Design review of a minibinder against a UspA domain-containing protein

An isoleucine on a β-strand marked the centre of this site, where a helix, a loop and a strand of the binder all met. Arginines lay nearby, along with a short helix near the target's C-terminus. The target was a UspA domain-containing protein from Alphaproteobacteria, and the binder a 69-residue minibinder.

Target sequence: MISTDEYKRKFLVVIDESKEADRAITFAANRVKRTGGTVVLLSVIDSQDFTQFLGVEEVMRAEAREEAERLLDTKRARIGQIGEGIRTETVIREGDLVSEIERLVAEDAGIAILVIAAAGGKEGPGPLVSSFATRAGQAALPVIVTIIPGTMTDEQIVAVT

Starting binder: SSEEELAEAARAAQDKLDRYLDEHGRPKSVVLVLPSFDDEDGYVDVFDENGIYIYDKKGNRVTVEELNQ

The two are predicted to dock like this:
């Protein structure tokens, strides 16, 4: 028997401004609303966005972090509209997207589910699906990767939670 | 309706995986693909690192190997 009072099933969602991220948030928040747990919102700042110019790098990094915080605040508010009291954690990392996801999962054993919404329409499914949801992908995470097809409506997403 | 049955199958698959997490902790590697309601096949898929496991509309296909890790 594990000491489960402190173990809370955490749903990891990688956020950006895409509709895919919002759809993944809708899924995770509704799942936590039904089953308990925590929604973990991860923003990864691409370190390749910073220049080599001395003195400008620190300003660019600070601006990128402020933007990530603003985006996370928006997504927190969206979760609040879905349900009262949904536990939410926010994480900002700087680095390579796939590597930082792997690192966070390794650091926090409570993260059990990674939620990825595929891009809608005829485009490919997006880099997260390619990296984590295919056998050919390099990242074999010790989590359940849950894929939301790009064609699901919000109503259908709620129906499966 | 078939849409409601498919949603129930998806919820059932998730409940089984939730129970696995409660009893065993995190898996070695599992992918759950939720149904595309636009596709006529409309299945819930569960795979591990070794292959693809089809989780049909009845909600009854997660292999023992997948859950024993």

The binder's first strand paired with target Val145 and Ile147. Its first helix ran from target Ala159 and Val160 past Arg31 and Arg9 to the central Ile144. All structures and binding changes here were predicted by computation, not observed. Each candidate was made from, and compared with, the best design at that point, called the parent. Replacements were always in the binder.

Candidate 1. The replacements were Ala7→Lys, Arg11→Glu, Arg26→Pro and Asn50→Leu. Binder Ala7 and Arg11 had met the target's C-terminal end, loop residue Arg26 had hydrogen-bonded to the backbone of target Val105 and Ile111, and Asn50 had no stable contact. The predicted effect on binding was strongly negative. No reliable pose emerged. Losing the arginines' hydrogen bonds was a plausible cause, though no replacement was isolated.

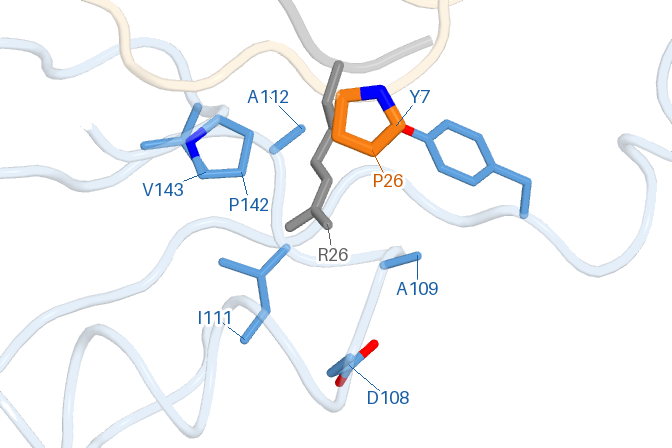
Arg26→Pro overlaid on the parent's pose near target Ala109, Ile111 and Pro142, with the old side chain gray, the new one orange and target residues blue. Each close-up shows one of several predicted models, with close polar atoms joined by dashes; the description keeps to bonds found in a majority of the models.

Candidate 2. Arg11→Trp was paired with Pro35→Leu. Helix residue Arg11 had hydrogen-bonded to the backbone of target Ala159, while loop residue Pro35 had grazed target Pro149 and Met152. The change was predicted to hurt binding severely. Trp11 kept the hydrogen bond and Leu35 reached target Phe27, Thr146 and Met152, but the binder moved, and its Val30 paired with target Leu141 instead of Val145. The slipped strand may have cost more than the added packing repaid.

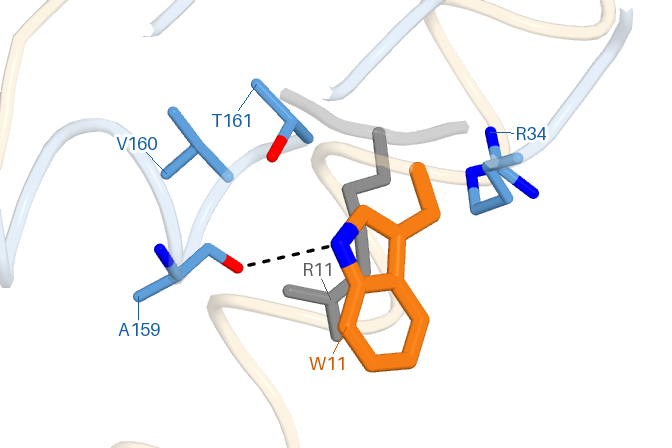
Arg11→Trp beside target Arg34, Ala159, Val160 and Thr161.

Candidate 3. This combined Asp18→Tyr, Pro27→Tyr, Ser36→Gln and Asp38→Gln. Helix residue Asp18 had formed salt bridges with target Arg9 and Arg31. In the binder's loops, Pro27 had rested on target Val143 and Ile144, and Ser36 and Asp38 had touched target Thr151. Given these replacements, the model expected greatly diminished binding. It could not place the binder with confidence. Lost charge pairing and crowding by the tyrosines were both possible reasons.

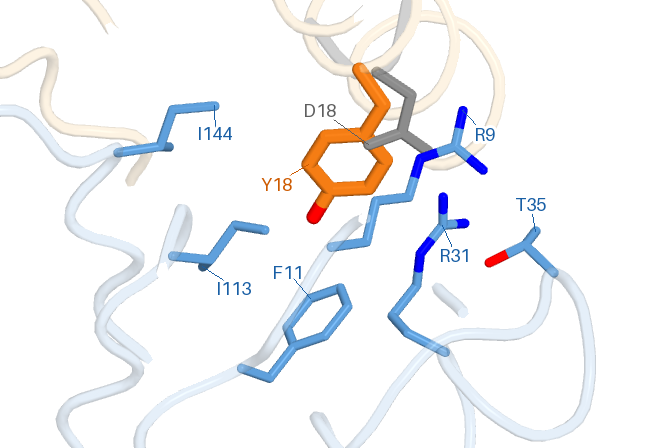
Asp18→Tyr among target Arg9, Phe11, Arg31 and Ile113.

Candidate 4. Leu17→Asn and Asp18→Glu in the helix accompanied Lys28→Met and Ser29→Trp in the following loop. Leu17 had covered target Ile144, Asp18 had paired with the target arginines, and the loop residues had brushed target Leu141. This sequence was predicted to bind far more loosely. In a shifted pose, Glu18 kept a salt bridge to target Arg31 but not Arg9, and binder Leu21 left target Ile144. Polar Asn17 remained against that isoleucine, probably a poor match.

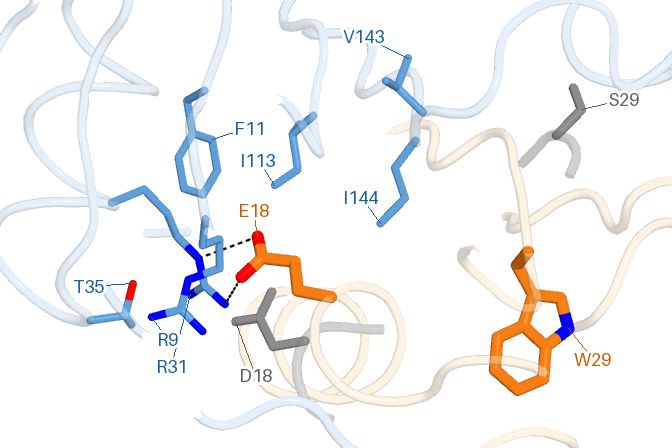
Asp18→Glu and Ser29→Trp with target Arg9, Arg31, Val143 and Ile144.

Candidate 5. The set was Ala7→Asn, Arg26→Trp, Ser29→Tyr and Phe37→Asn. Ala7 had touched target Ala159, Arg26 had bonded to target backbone, Ser29 had made only glancing contact, and Phe37 had nestled against target Met152, Gln156 and Val160. The computed binding outlook was strongly negative. Without a dependable pose, the loss of the arginine's hydrogen bonds and the phenylalanine's nonpolar surface remained only suspected causes.

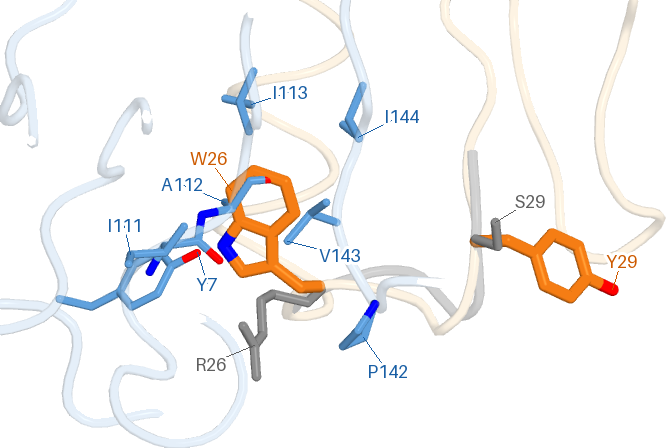
Arg26→Trp and Ser29→Tyr overlaid on the parent's pose near target Ile111, Pro142 and Val143.

Candidate 6. Asp18→Ala came with Ser29→Glu. Asp18 had bridged target Arg9 and Arg31, whereas Ser29 had scarcely reached target Leu141 and Val143. The modelled effect on binding was large and negative, and the pose was uncertain. Alanine cannot offset the arginines' charge, which suggested an explanation, but a glutamate near nonpolar target residues could also have contributed.

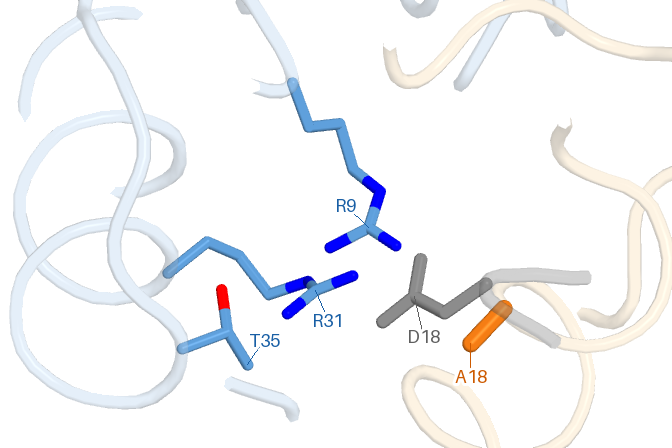
Asp18→Ala overlaid on the parent's pose beside target Arg9, Arg31 and Thr35.

Candidate 7. Asp18→Gln and Arg26→Val altered the partner of the target arginines and the hydrogen-bond donor to target Val105 and Ile111. In the prediction, this change hurt binding badly. Gln18 hydrogen-bonded to target Arg31 without a salt bridge, Val26 touched only target Pro142, and the binder shifted. Glutamine's lack of charge and valine's short, nonpolar side chain may each have mattered.

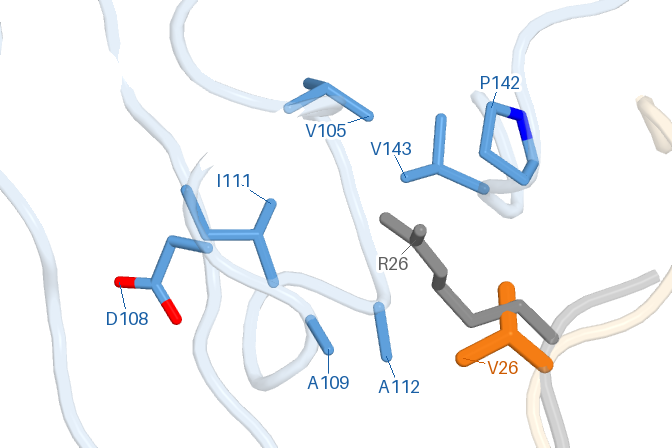
Arg26→Val with target Val105, Ile111, Ala112 and Pro142.

Candidate 8. The replacements were Leu21→Ile, Asp22→Glu, Val44→Ile and Arg61→Glu. On the helix, Leu21 had lain against target Arg9, Ala112, Ile113 and Ile144, and Asp22 had formed a salt bridge with that arginine. The other positions had no lasting contact. Given this set, the model expected improved binding. Ile21 kept the packing except at target Ile113, Glu22 kept the salt bridge, and Ile44 and Glu61 stayed off the interface. The contacts did not explain the gain. All four replacements passed into the new parent.

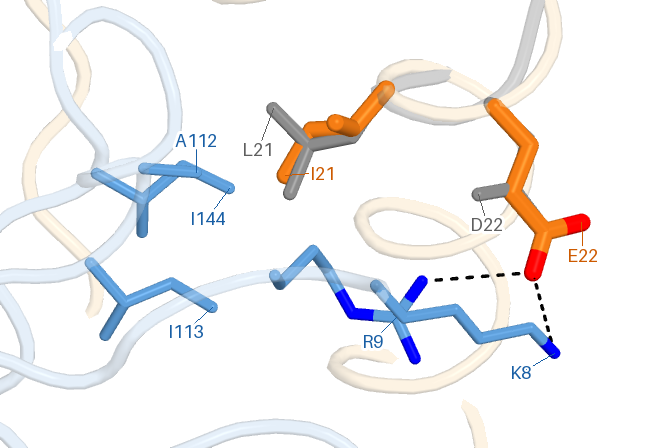
Leu21→Ile and Asp22→Glu beside target Arg9, Ala112, Ile113 and Ile144.

Candidate 9. Ser36→Asp was joined by Asp45→Tyr. Loop residue Ser36 had hydrogen-bonded to target Thr151, while Asp45, on the second strand, had no stable contact. This sequence was predicted to bind more tightly, and it became the parent. Asp36 kept the hydrogen bond and also leaned on target Pro149, while Tyr45 stayed off the interface. Elsewhere, target Arg31 gained a salt bridge to binder Asp15 and lost its hydrogen bond to binder Gln14. A carboxylate may be the better acceptor for the threonine, but the credit could not be divided.

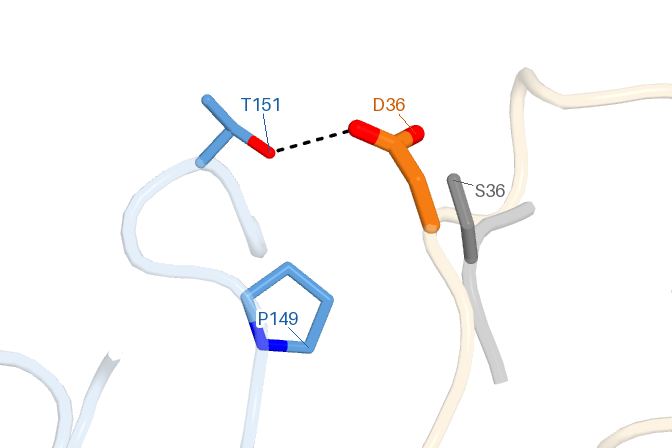
Ser36→Asp beside target Pro149 and Thr151.

Candidate 10. Lys16→Ala in the helix and Asp38→Ser in a loop replaced residues with no consistent target contact in this parent. The predicted outlook for binding was very unfavorable. No trustworthy pose resulted, and the parent's contacts offered no explanation. An indirect effect on the binder's shape was possible.

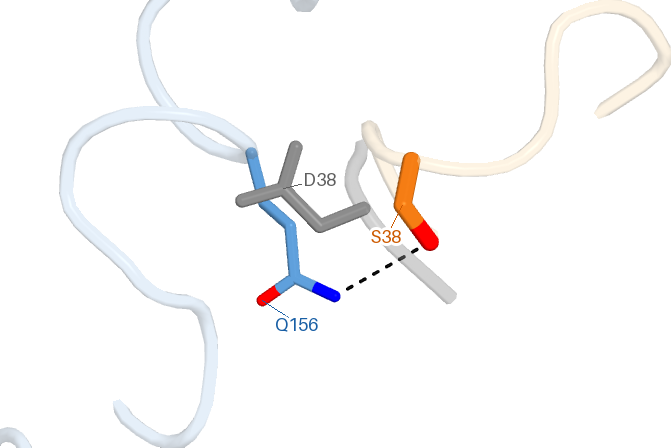
Asp38→Ser with target Gln156.

Candidate 11. This combined Arg26→Leu, Val33→Trp, Leu34→Phe and Asp36→His. Arg26 had bonded to the backbone of target Val105, Asp108, Ile111 and Pro142. Strand residues Val33 and Leu34 had lain along target Ile147, and Asp36 had engaged target Thr151. The computed effect on binding was sharply negative, leaving the binder's placement unresolved. Leucine's side chain cannot donate hydrogen bonds, and the added rings may have crowded the paired strands.

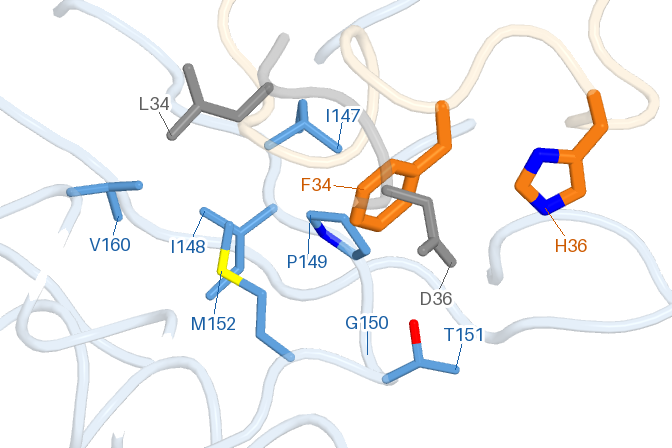
Leu34→Phe and Asp36→His overlaid on the parent's pose near target Ile147, Pro149, Thr151 and Met152.

Candidate 12. Arg11→Lys came with Val33→Ala. Arg11 had bonded to the backbone of target Ala159, and Val33 had covered target Ile147. The change was expected to hurt binding greatly. Lys11 still lay on target Val160 and Thr161 but lacked the hydrogen bond, and Ala33 hardly reached the isoleucine. Binder Asp15 also lost its salt bridge to target Arg31. With charge preserved, the likely costs were arginine's bonding geometry, valine's bulk, or both.

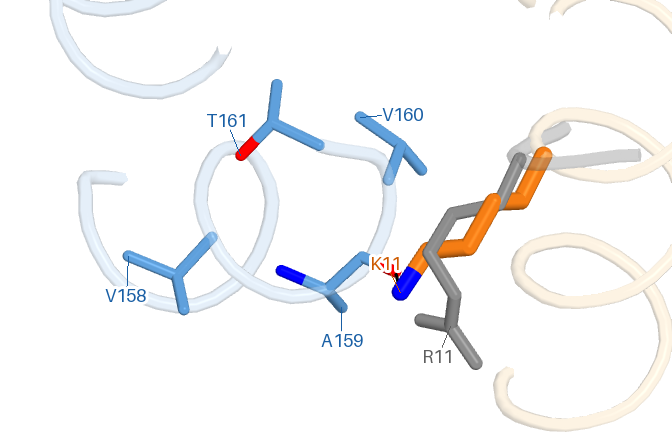
Arg11→Lys beside target Ala159, Val160 and Thr161.

Candidate 13. Ser29→Gly and Asp41→Asn both fell in loops. Ser29 had skimmed target Ala140, Leu141 and Val143, and Asp41 had no regular partner. Given this pair, the model expected essentially unaltered binding, so the parent stayed. Gly29 and binder Pro27 gained backbone hydrogen bonds to target Leu141 and Val143, respectively, while binder Glu22 lost its salt bridge to target Arg9. Gains and losses may have cancelled.

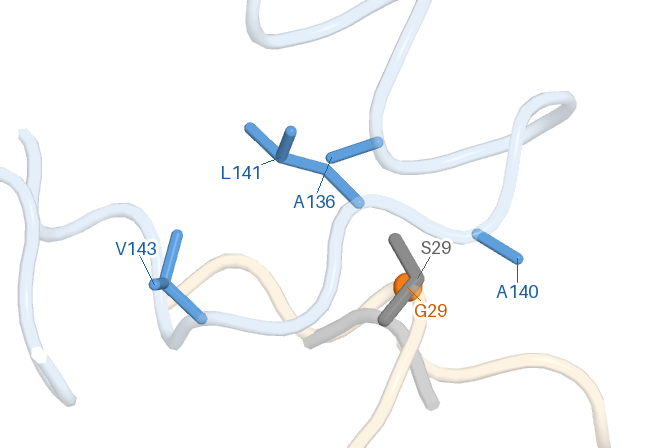
Ser29→Gly near target Ala140, Leu141 and Val143.

Candidate 14. The set was Gln14→Glu, Lys28→Val, Ser29→Leu and Leu32→Gln. Helix residue Gln14 had bonded to the backbone of target Val160, the loop pair had grazed target Leu141, and strand residue Leu32 had rested on target Thr146. This sequence was modelled as binding much more loosely. Glu14 formed salt bridges with target Arg9 and Arg31, and Leu29 reached target Phe132. However, the binder moved, its Ala7, Ala10 and Arg11 lost contacts at the target's C-terminal end, and Gln32 kept only backbone pairing. The new contacts apparently did not repay that displacement.

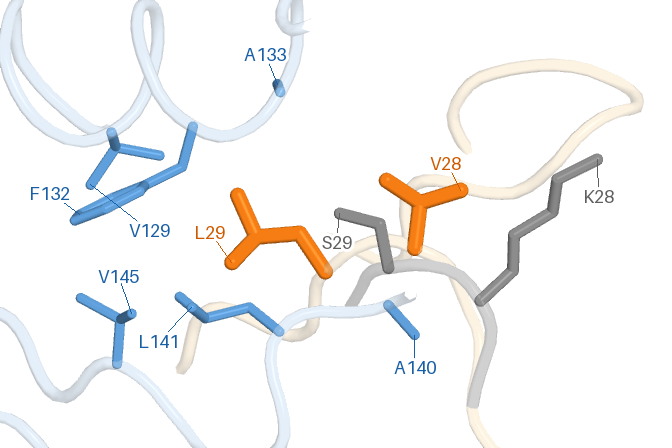
Ser29→Leu and Lys28→Val near target Phe132, Ala133 and Leu141, with the parent overlaid on the new pose.

Candidate 15. Pro27→Met was paired with Val31→Phe. Pro27 had sat on target Val143 and Ile144, and strand residue Val31 on target Ala133 and Ile147. The modelled binding outlook was negative, though not drastically so. Met27 gained a backbone hydrogen bond to target Val143, and Phe31 additionally reached target Phe132, Ala136 and Val145. These richer contacts did not account for the decline, although losing proline's rigidity might have.

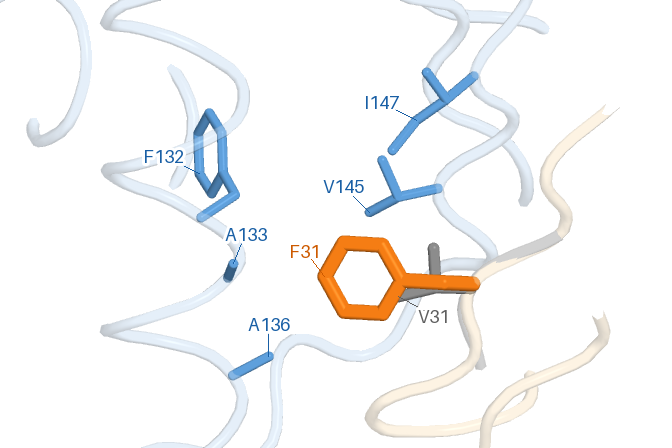
Val31→Phe among target Phe132, Ala133, Ala136, Val145 and Ile147.

Candidate 16. The replacements were Ser29→Ala, Val30→Arg, Leu32→Asn and Phe37→Tyr. Ser29 had been peripheral, strand residues Val30 and Leu32 had covered target Ile144 and Thr146, and Phe37 had met target Met152 and Val160. The predicted effect on binding was heavily negative. No clear pose was found. Charged or polar side chains probably suited this largely nonpolar surface poorly.

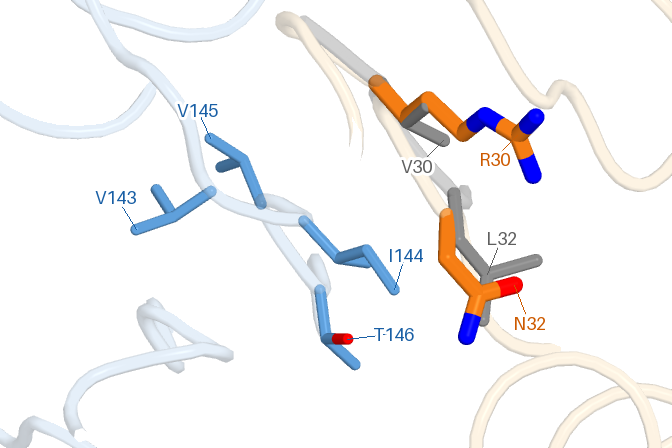
Leu32→Asn and Val30→Arg along target Val143, Ile144, Val145 and Thr146.

Candidate 17. This combined Arg11→Tyr, Leu17→Asn, Arg26→Trp and Ile52→Trp. The arginines had bonded to target backbone, Leu17 had touched target Ile144, and Ile52, on the third strand, had no stable contact. The change was computed to hurt binding severely. Tyr11 retained only packing against target Val160, and Trp26 only against target Pro142. Asn17 stayed on the isoleucine, and Trp52 grazed target Ala133. Aromatic bulk seemed a poor substitute for the arginines' hydrogen bonds, though Asn17 may have shared the blame.

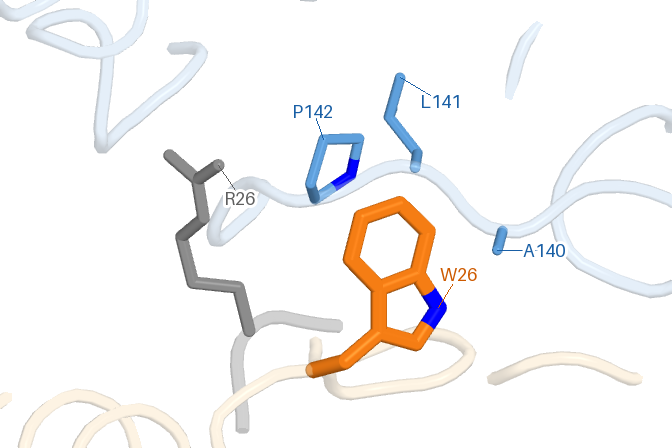
Arg26→Trp near target Ala140, Leu141 and Pro142, with the parent overlaid on the new pose.

Candidate 18. Ala7→Val and Asp18→Glu changed the helix where it had touched target Ala159 and bridged target Arg9 and Arg31. Given these replacements, the model expected about the same binding, and the parent was kept. Val7 additionally reached target Val160, and Glu18 preserved the salt bridges. This suggested that charge mattered more than length at position 18, and that candidate 4 had suffered mainly from its other replacements, although its parent differed.

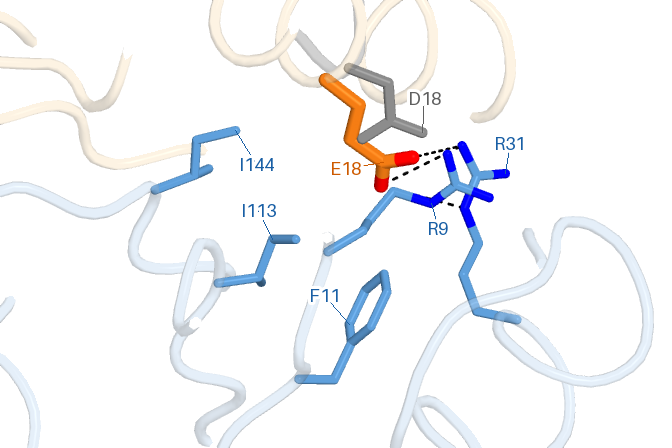
Asp18→Glu among target Arg9, Phe11, Arg31 and Ile113.

Candidate 19. Ala7→Gln came with Val30→Tyr. Ala7 had rested on target Ala159, while Val30 had covered target Ile144 and paired with the backbone of target Val145. This sequence was predicted to bind far more loosely. Its pose was unreliable, so crowding by either larger side chain remained an inference.

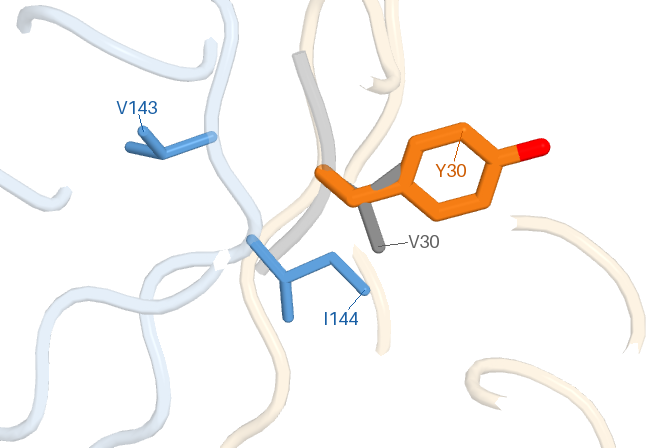
Val30→Tyr beside target Val143 and Ile144.

The best design was candidate 9, which carried Leu21→Ile, Asp22→Glu, Ser36→Asp, Val44→Ile, Asp45→Tyr and Arg61→Glu. It was predicted to bind far better than the starting binder, with a confidently modelled interface.

Final binder: SSEEELAEAARAAQDKLDRYIEEHGRPKSVVLVLPDFDDEDGYIYVFDENGIYIYDKKGNEVTVEELNQ

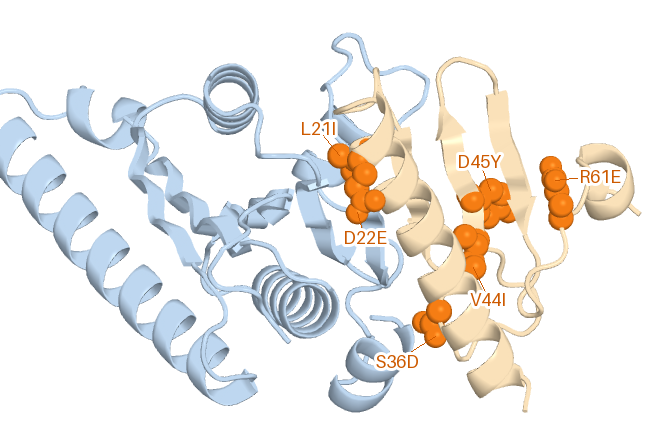
The final complex, with the target pale blue, the binder pale orange and side chains that differ from the start as orange spheres.

Because every candidate carried several replacements, the preferences at single positions were inferred. The predictions favored a binder strand of modest nonpolar side chains at positions 30 to 34, paired with target Val145 and Ile147. Binder Leu17, Ile21, Pro27 and Val30 surrounded target Ile144. Acidic residues at binder positions 15, 18 and 22 matched target Arg9 and Arg31, with either Asp or Glu serving at 18. Arginines at binder positions 11 and 26 hydrogen-bonded to target backbone. Beyond the strand, binder Asp36 engaged target Thr151, and binder Phe37 covered target Met152 and Val160.

The predictions disfavored candidates that neutralized binder position 18, replaced Arg11 or Arg26, put polar residues on target Ile144, or loaded the pairing strand with aromatic rings. Extra contacts did not help when the binder slid to make them, and positions off the interface were not automatically safe to change. At the interface, the predictions favored small replacements that preserved the strand pairing, the salt bridges and the arginines' hold on the target backbone.